# Nanobody designs against a Bacteroides T9SS type A sorting domain-containing protein

Target sequence: MYLSPNPTKGYCCIEGTDSEKIRDVKIFNLSGKIEREFFSNKFDISNMEKGIYLVQVSTENTRCSLKLVKE

Starting nanobody, numbered sequentially rather than by an antibody scheme: QVQLQESGGGLVQAGGSLRLSCAASGSTISGYILGWYRQAPGKEREFVATIDEERYTSYADSVKGRFTISRDNAKNTVYLQMNSLKPEDTAVYYCAVIKLLDGRGGGPETYWGQGTQVTVSS

Predicted starting complex, target first:
Amino acid sequence: MYLSPNPTKGYCCIEGTDSEKIRDVKIFNLSGKIEREFFSNKFDISNMEKGIYLVQVSTENTRCSLKLVKE
Amino acid sequence: QVQLQESGGGLVQAGGSLRLSCAASGSTISGYILGWYRQAPGKEREFVATIDEERYTSYADSVKGRFTISRDNAKNTVYLQMNSLKPEDTAVYYCAVIKLLDGRGGGPETYWGQGTQVTVSS
């Protein structure tokens, strides 16, 4: 699974997995603090500071951590 | 396992500059996110700066415009140039390598250096 676009200016989509299996999407800063939480394969972080974030995608079967660059 | 050794800390007057280095061994850093964190006495360890494998950077608001993170993958080293130092920058500075785990392990795994003391006198 992967994020697109990445880098993003705000809008982002989780690709390469069944969106119906996504349970939650947590966006962490690199200090480990949760900045946002979503419940869809599509989300928008336009209001977040530019930087590097970690996206934790929890599905029915897995939990995956992905790097997201916000421009 | 990656091992990290910081250097370049010391005593400096307010307004001064220091350059921290962190040499990595046991693994290459070229594919990983690198960072600097700091911990002042009686406080939690806090984020300072990160740089990813594409050299995209992030900074804490308190250091923006004064600190610059950089990496030299050939030397397996990450740097922190600290300018316009203030007494509130006094802390132990830690180098970090941040490894993203695949979907089996959950969150990211962070490897820490031993730390180097930076003391800024007024």
């Amino acid at each position: 699974m992967y994020l697109s676009p990445n880098p993003t200016k705000g809008y982002c989509c989780i690709e390469g997995t069944d969106s119906e299996k996504i349970r939650d999407v947590k966006i962490f800063n690199l200090s480990g603090k949760i900045e946002r939480e979503f419940f869809s394969n599509k989300f928008d972080i336009s209001n977040m500071e530019k930087g590097i974030y970690l996206v934790q995608v929890s599905t029915e079967n897995t939990r995956c951590s992905l790097k997201l660059v916000k421009e | 396992q990656v091992q990290l050794q910081e250097s370049g800390g010391g005593l400096v007057q307010a307004g001064g500059s220091l350059r921290l280095s962190c040499a990595a061994s046991g693994s290459t850093i070229s594919g990983y996110i690198l960072g600097w964190y700091r911990q002042a006495p009686g406080k939690e360890r806090e984020f300072v700066a990160t740089i990813d494998e594409e050299r995209y950077t992030s900074y804490a608001d308190s250091v923006k415009g004064r600190f610059t993170i950089s990496r030299d993958n050939a030397k397996n080293t990450v740097y922190l140039q600290m300018n316009s130092l203030k007494p509130e920058d006094t802390a132990v500075y830690y180098c970090a390598v941040i490894k993203l785990l695949d979907g089996r392990g959950g969150g990211p795994e962070t490897y820490w250096g031993q730390g180097t003391q930076v003391t800024v006198s007024s």

All structures and binding outcomes here were predicted by computation, and none was measured.

## CDR2 and CDR3

The first design was mutant S58→D, and its predicted binding was diminished. The swap put a negative charge in the binder's CDR2. Neither version could be placed reliably on the target, so no contact explained this tentative result, and the starting sequence remained the incumbent.

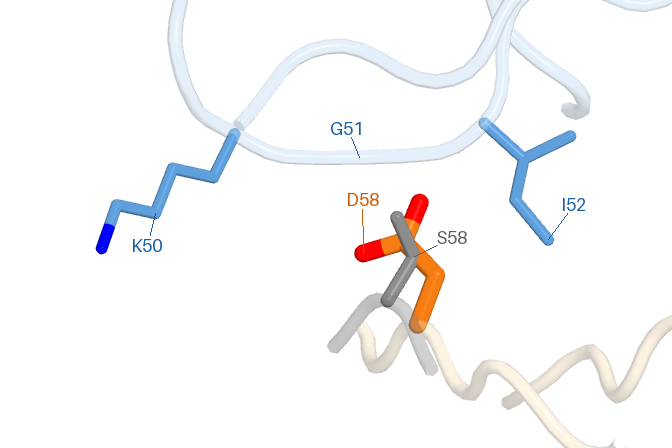
S58→D near target K50, G51 and I52, with the old side chain gray, the new one orange and target residues blue. Dashes in these pictures mark polar contacts in a single prediction; only those that persist from model to model count as bonds in the text.

For G106→P/P108→Y in CDR3, the computed verdict was improved binding. The binder now had a credible pose, in which Y108 lay against target L54 and P106 grazed target S65. The aromatic ring may have supplied a hydrophobic foothold while the relocated proline reshaped the loop, but their effects were not separated. This design became the incumbent.

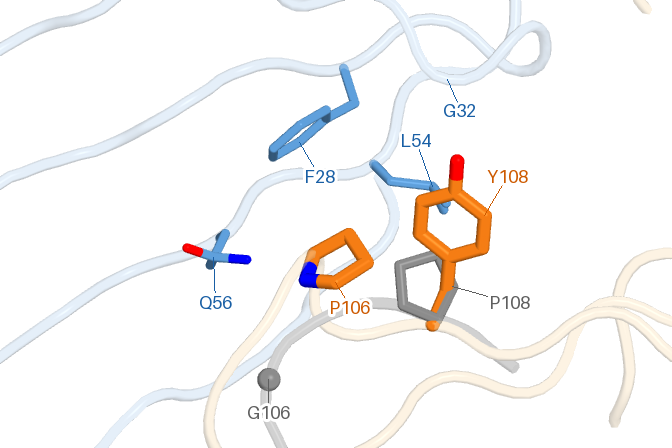
G106→P/P108→Y near target F28, G32, L54 and Q56, with the old binder overlaid on the new pose.

## The surface around target K67, L30 and I52

The I33→E/L100→K variant was predicted to lose a great deal of affinity. In the incumbent, I33 of CDR1 had rested on target K67, and L100 of CDR3 on target L54 and K67. With both charged, the pose became unreliable. Lysine's long hydrocarbon stem can pack like a nonpolar residue, so the swaps plausibly spoiled a greasy patch, though neither could be blamed individually.

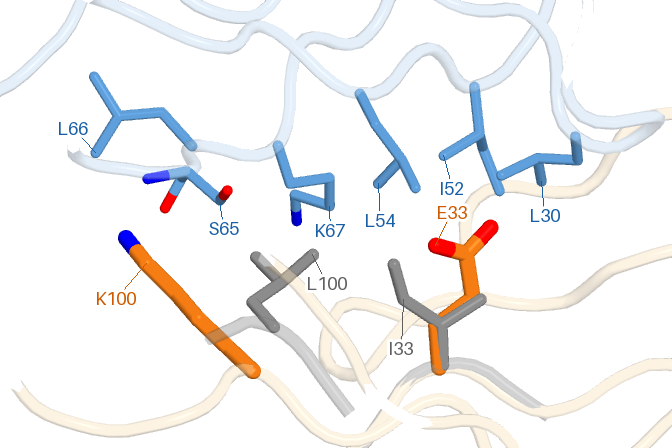
I33→E/L100→K overlaid on the earlier pose, with target L30, I52, L54, S65, L66 and K67.

Next came T50→F in CDR2, and the modelled outcome was a decline in binding. The binder's threonine had sat against target L30, whereas the phenylalanine variant had no dependable placement. The ring was probably too bulky for the space.

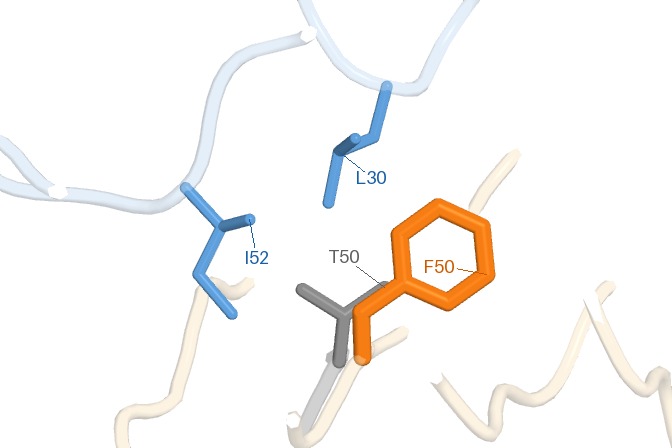
T50→F beside target L30 and I52.

Given S58→L/P106→D, the model expected sharply diminished binding. Binder S58 had nestled against target G51 and I52, and binder P106 had brushed target S65. Afterwards the pose was uncertain. Leucine may have crowded the close approach to the target's glycine, or losing proline may have loosened CDR3.

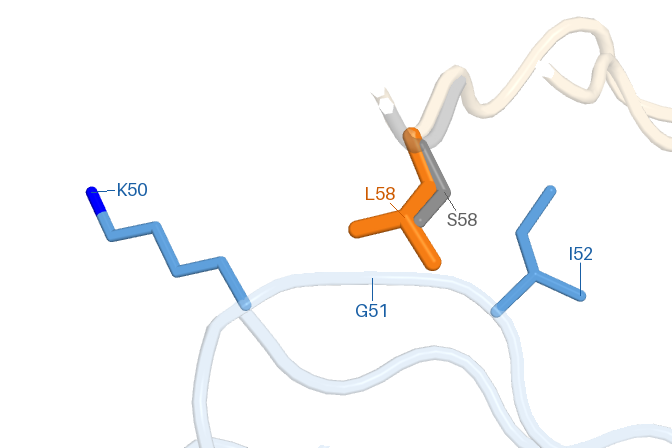
S58→L overlaid on the earlier pose, with target K50, G51 and I52.

Mutant T50→S showed enhanced predicted binding. Without threonine's methyl group, binder position 50 gave up its firm contact with target L30 and only skimmed L30 and I52. Meanwhile, binder S58 traded its packing against target G51 and I52 for a hydrogen bond to the I52 backbone. The smaller residue seemingly let CDR2 settle into a better position, and the design became the incumbent.

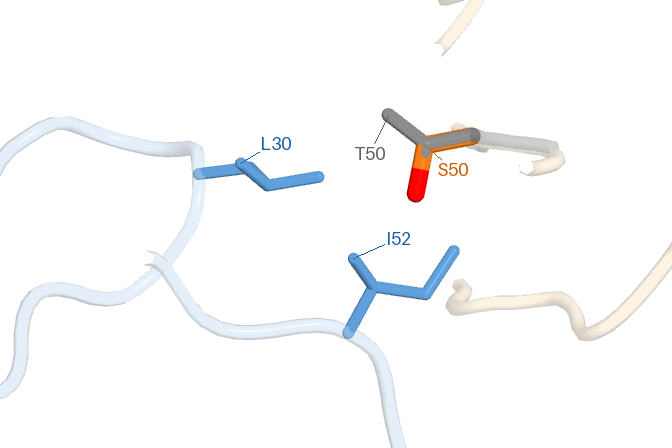
T50→S beside target L30 and I52.

The predicted verdict on S50→I/L101→Y was much weaker binding. Binder I50 pressed against target L30 and I52, and framework Y37 gained contact with L30, but the hydrogen bond from binder S58 disappeared. In CDR3, Y101 lightly touched target C64 as well as S65, which leucine had already reached. The result fitted a preference for a small residue at 50, although the tyrosine could have contributed.

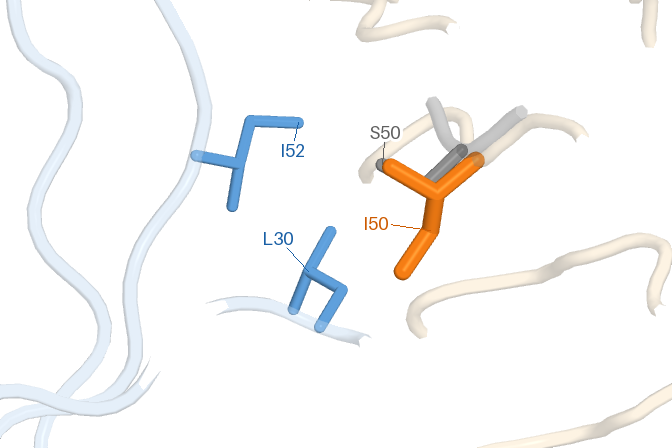
S50→I beside target L30 and I52.

The T57→G/I98→V variant was expected to lose affinity. Binder T57 had grazed target G51 and I52, while glycine made no lasting contact. Shortening I98 in CDR3 moved its faint contact from target L30 to L54. Binder Y56 also shifted from target P7 to I52, and S58 lost its hydrogen bond, suggesting that CDR2 had slipped.

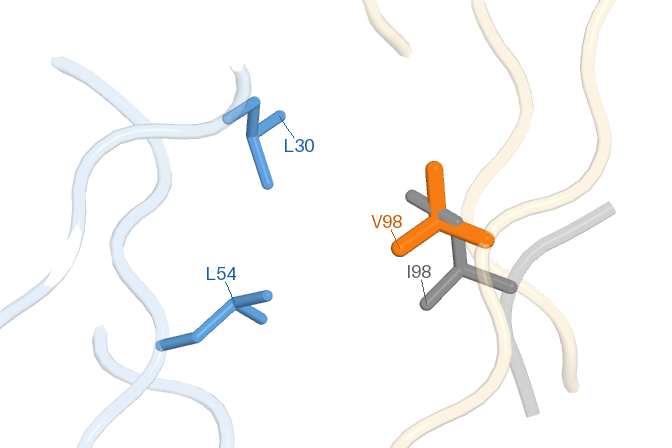
I98→V near target L30 and L54.

The binder then received T57→I/S58→D, and computed binding fell steeply. I57 did not keep threonine's light contacts. D58 lay against target G51 but lacked serine's hydrogen bond to the target I52 backbone. Aspartate had also fared poorly here in the starting sequence, so its size or charge may have been unsuitable, though the isoleucine's share was unknown.

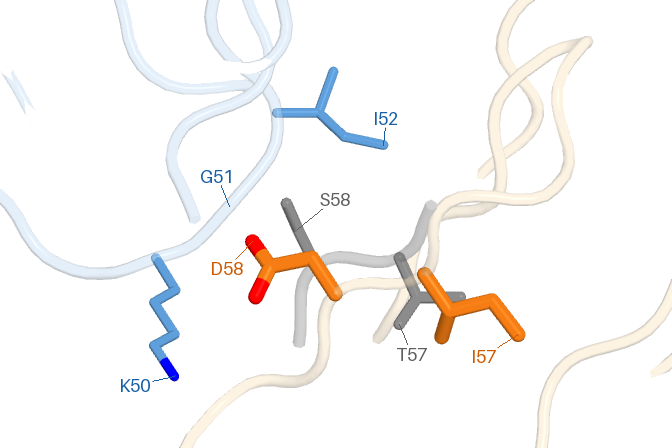
T57→I/S58→D near target K50, G51 and I52.

## Target F28, L54 and K67

With Y108→W, the model anticipated improved binding. The binder's tyrosine had leaned on target L54, and tryptophan covered F28 and S65 as well. Its broader ring system probably buried more of this partly hydrophobic strand surface. This design took over as the incumbent.

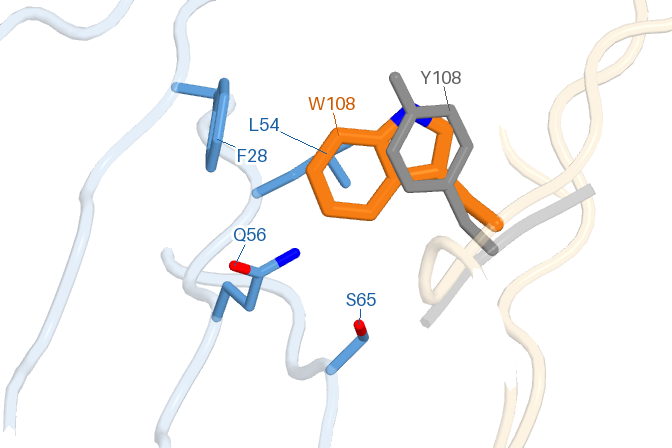
Y108→W with target F28, L54, Q56 and S65.

Mutant E54→D preserved predicted binding. The CDR2 glutamate had been only marginally in contact with target K67, and aspartate formed a salt bridge with it. That brought no clear gain, perhaps because binder E53 already paired with the same lysine, and E54 was retained.

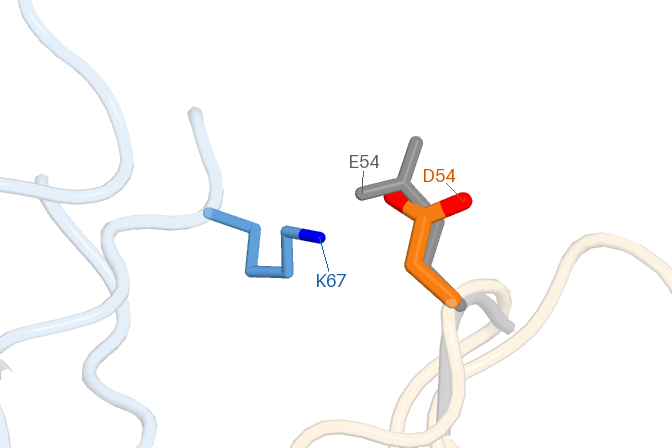
E54→D beside target K67.

For E53→D, the computed verdict was steady binding. Either acid at this CDR2 position formed a salt bridge with target K67, so charge apparently mattered more than length. A separate bridge from framework K64 to target E49 was lost without evident cost. The incumbent stood.

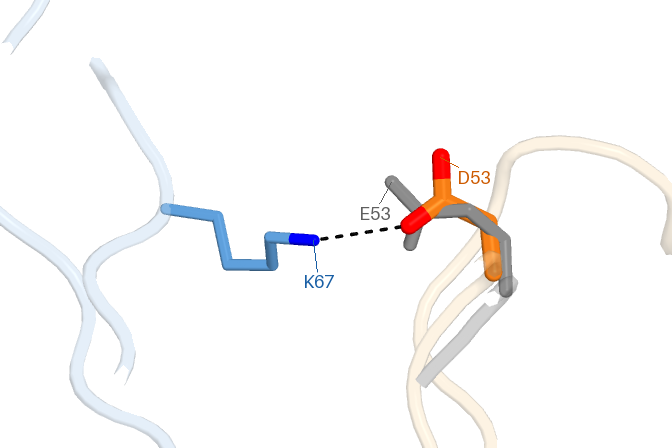
E53→D beside target K67.

## CDR3 and the target's R63–S65 strand

The L101→F/T110→W variant was predicted to gain affinity. Binder T110 had made no lasting contact, whereas W110 lay across target L30 and L54. Position 101 went from grazing target S65 to hydrogen bonding with it through the binder's backbone. Nearby, binder L100 gained contact with S65, and binder D102 met target C64 and bonded to the S65 backbone. Added hydrophobic burial and a better-seated loop were both plausible causes, and the swaps entered the incumbent together.

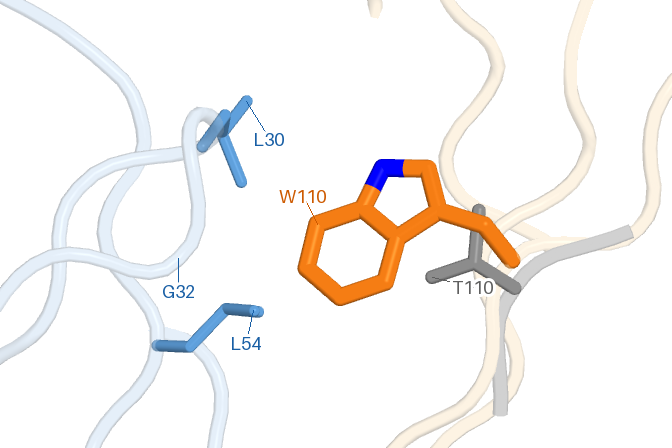
T110→W with target L30, G32 and L54.

The next change was D102→S/W108→Y, and the outcome was a large decline in modelled binding. Binder S102 only skimmed target R63, C64 and S65, without aspartate's hydrogen bond. The incumbent's W108 had by now spanned target F28, L54, V55, Q56 and S65, and tyrosine missed V55 and Q56. CDR3 thus appeared to loosen at both sites.

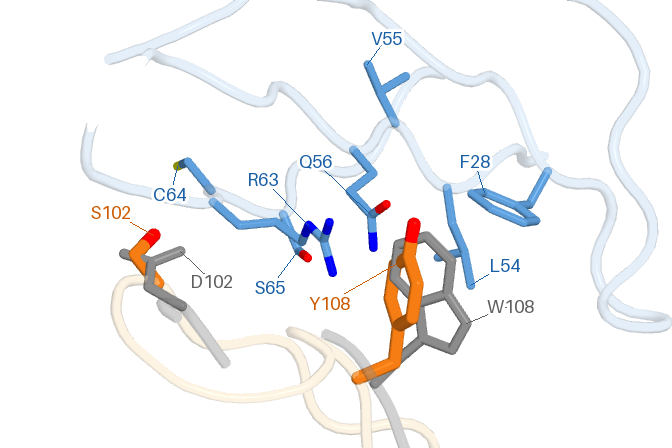
D102→S/W108→Y with target F28, L54, V55, Q56, R63, C64 and S65.

Given D102→S alone, the model expected essentially unaltered binding. Serine again gave up the packing against target C64 and the bond to the target S65 backbone, leaving only light contacts. Those interactions seemed dispensable while the binder had W108. The incumbent kept D102.

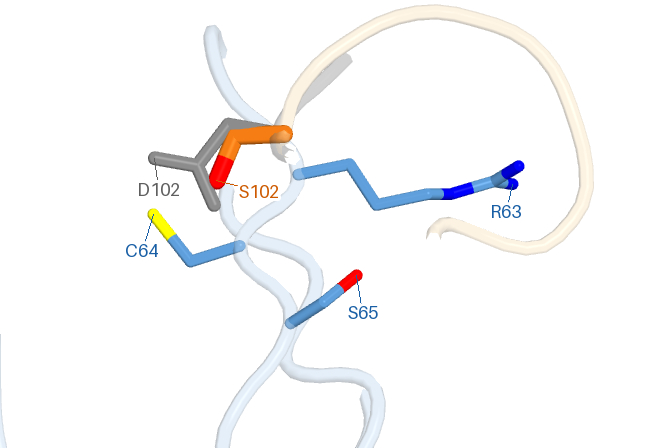
D102→S beside target R63, C64 and S65.

## Binder positions 51, 53 and 108

Mutant I51→V left predicted binding about the same. Both branched side chains in CDR2 merely brushed target I52, so removing a carbon probably cost little. The swap was not carried forward.

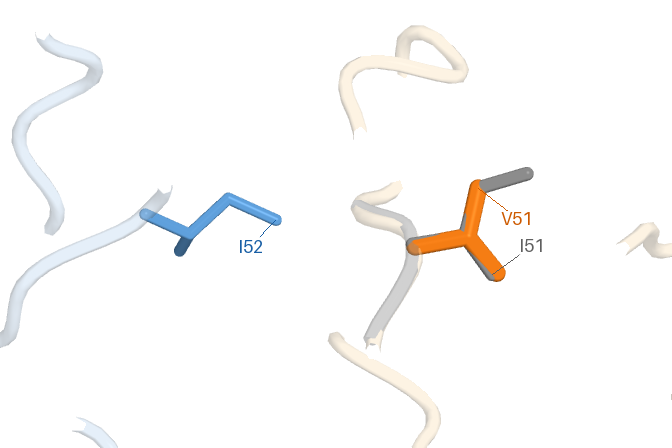
I51→V beside target I52.

The modelled verdict on E53→D/W108→Y was worse binding. Binder D53 kept the salt bridge to target K67, but Y108 held only target F28 and L54, losing V55, Q56 and S65. Since E53→D had been neutral earlier, the smaller ring was the likelier cause.

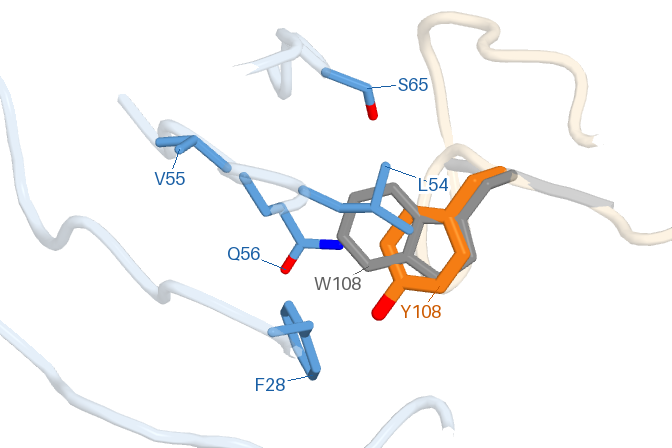
W108→Y with target F28, L54, V55, Q56 and S65.

The W108→Y variant, with no other swap, was predicted to lose affinity. Tyrosine stayed against target L54 and S65 and hydrogen bonded to the backbone of target L66 and K67, but left F28, V55 and Q56. Binder D102 also lost its hold on target C64 and S65. The new bonds apparently could not replace tryptophan's coverage. The loss was smaller than with D102→S added, hinting that the aspartate mattered more once tryptophan was gone.

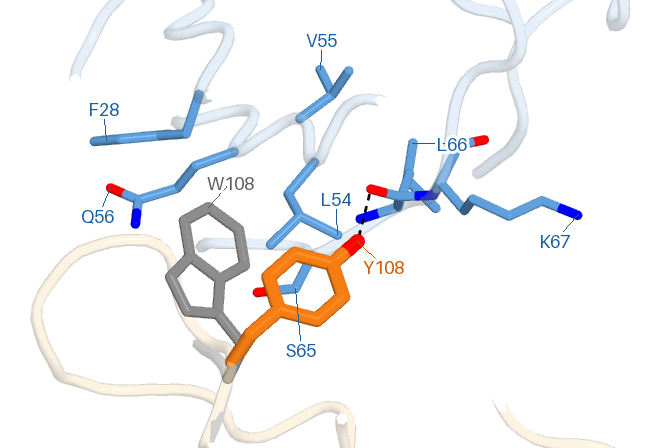
W108→Y with target F28, L54, V55, Q56, S65, L66 and K67.

## The whole interface

The best design overall was the last incumbent, carrying T50→S/L101→F/G106→P/P108→W/T110→W. It had a confidently modelled interface and was predicted to bind far better than the start.

Final sequence: QVQLQESGGGLVQAGGSLRLSCAASGSTISGYILGWYRQAPGKEREFVASIDEERYTSYADSVKGRFTISRDNAKNTVYLQMNSLKPEDTAVYYCAVIKLFDGRGPGWEWYWGQGTQVTVSS

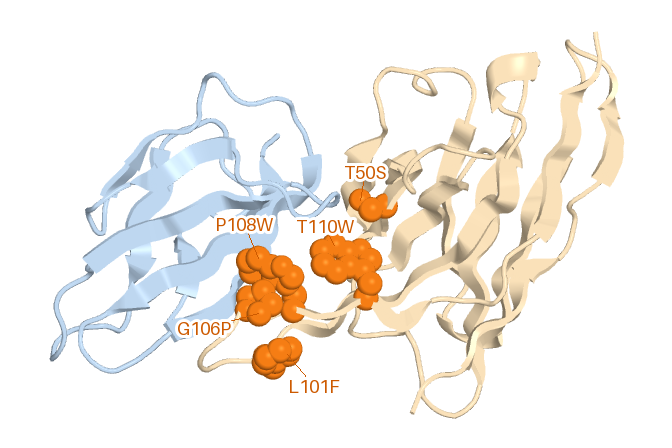
The final complex, with the target pale blue, the binder pale orange and side chains that differ from the start as orange spheres.

The predictions favored broad aromatic cover for the target's hydrophobic surface around F28, L30 and L54. Tryptophan at binder position 108 had the clearest support, beating tyrosine in both directions of the swap. Binder W110 covered target L30 and L54, though it was tested only alongside F101, and framework Y37 and F47 also met L30. CDR3 was further secured by hydrogen bonds from the backbone of binder residues 101, 103, 105, 106 and 107 to target Q56, R63 and S65.

Around target K67, the favored arrangement paired nonpolar binder I33 and L100 against the side chain with acidic binder D52 and E53 at its charge. Near target I52, the predictions preferred serine at binder positions 50 and 58, the latter bonding to the target's backbone, while binder Y56 covered target P7 and V69. Valine at binder position 51, aspartate at 53 or 54 and serine at 102 were each tolerated alone.

The predictions argued against bulk at binder position 50, aspartate at 58 and a smaller ring at 108. On the weaker evidence of paired swaps, they also discouraged charging 33 and 100, placing leucine at 58, and replacing T57 or P106.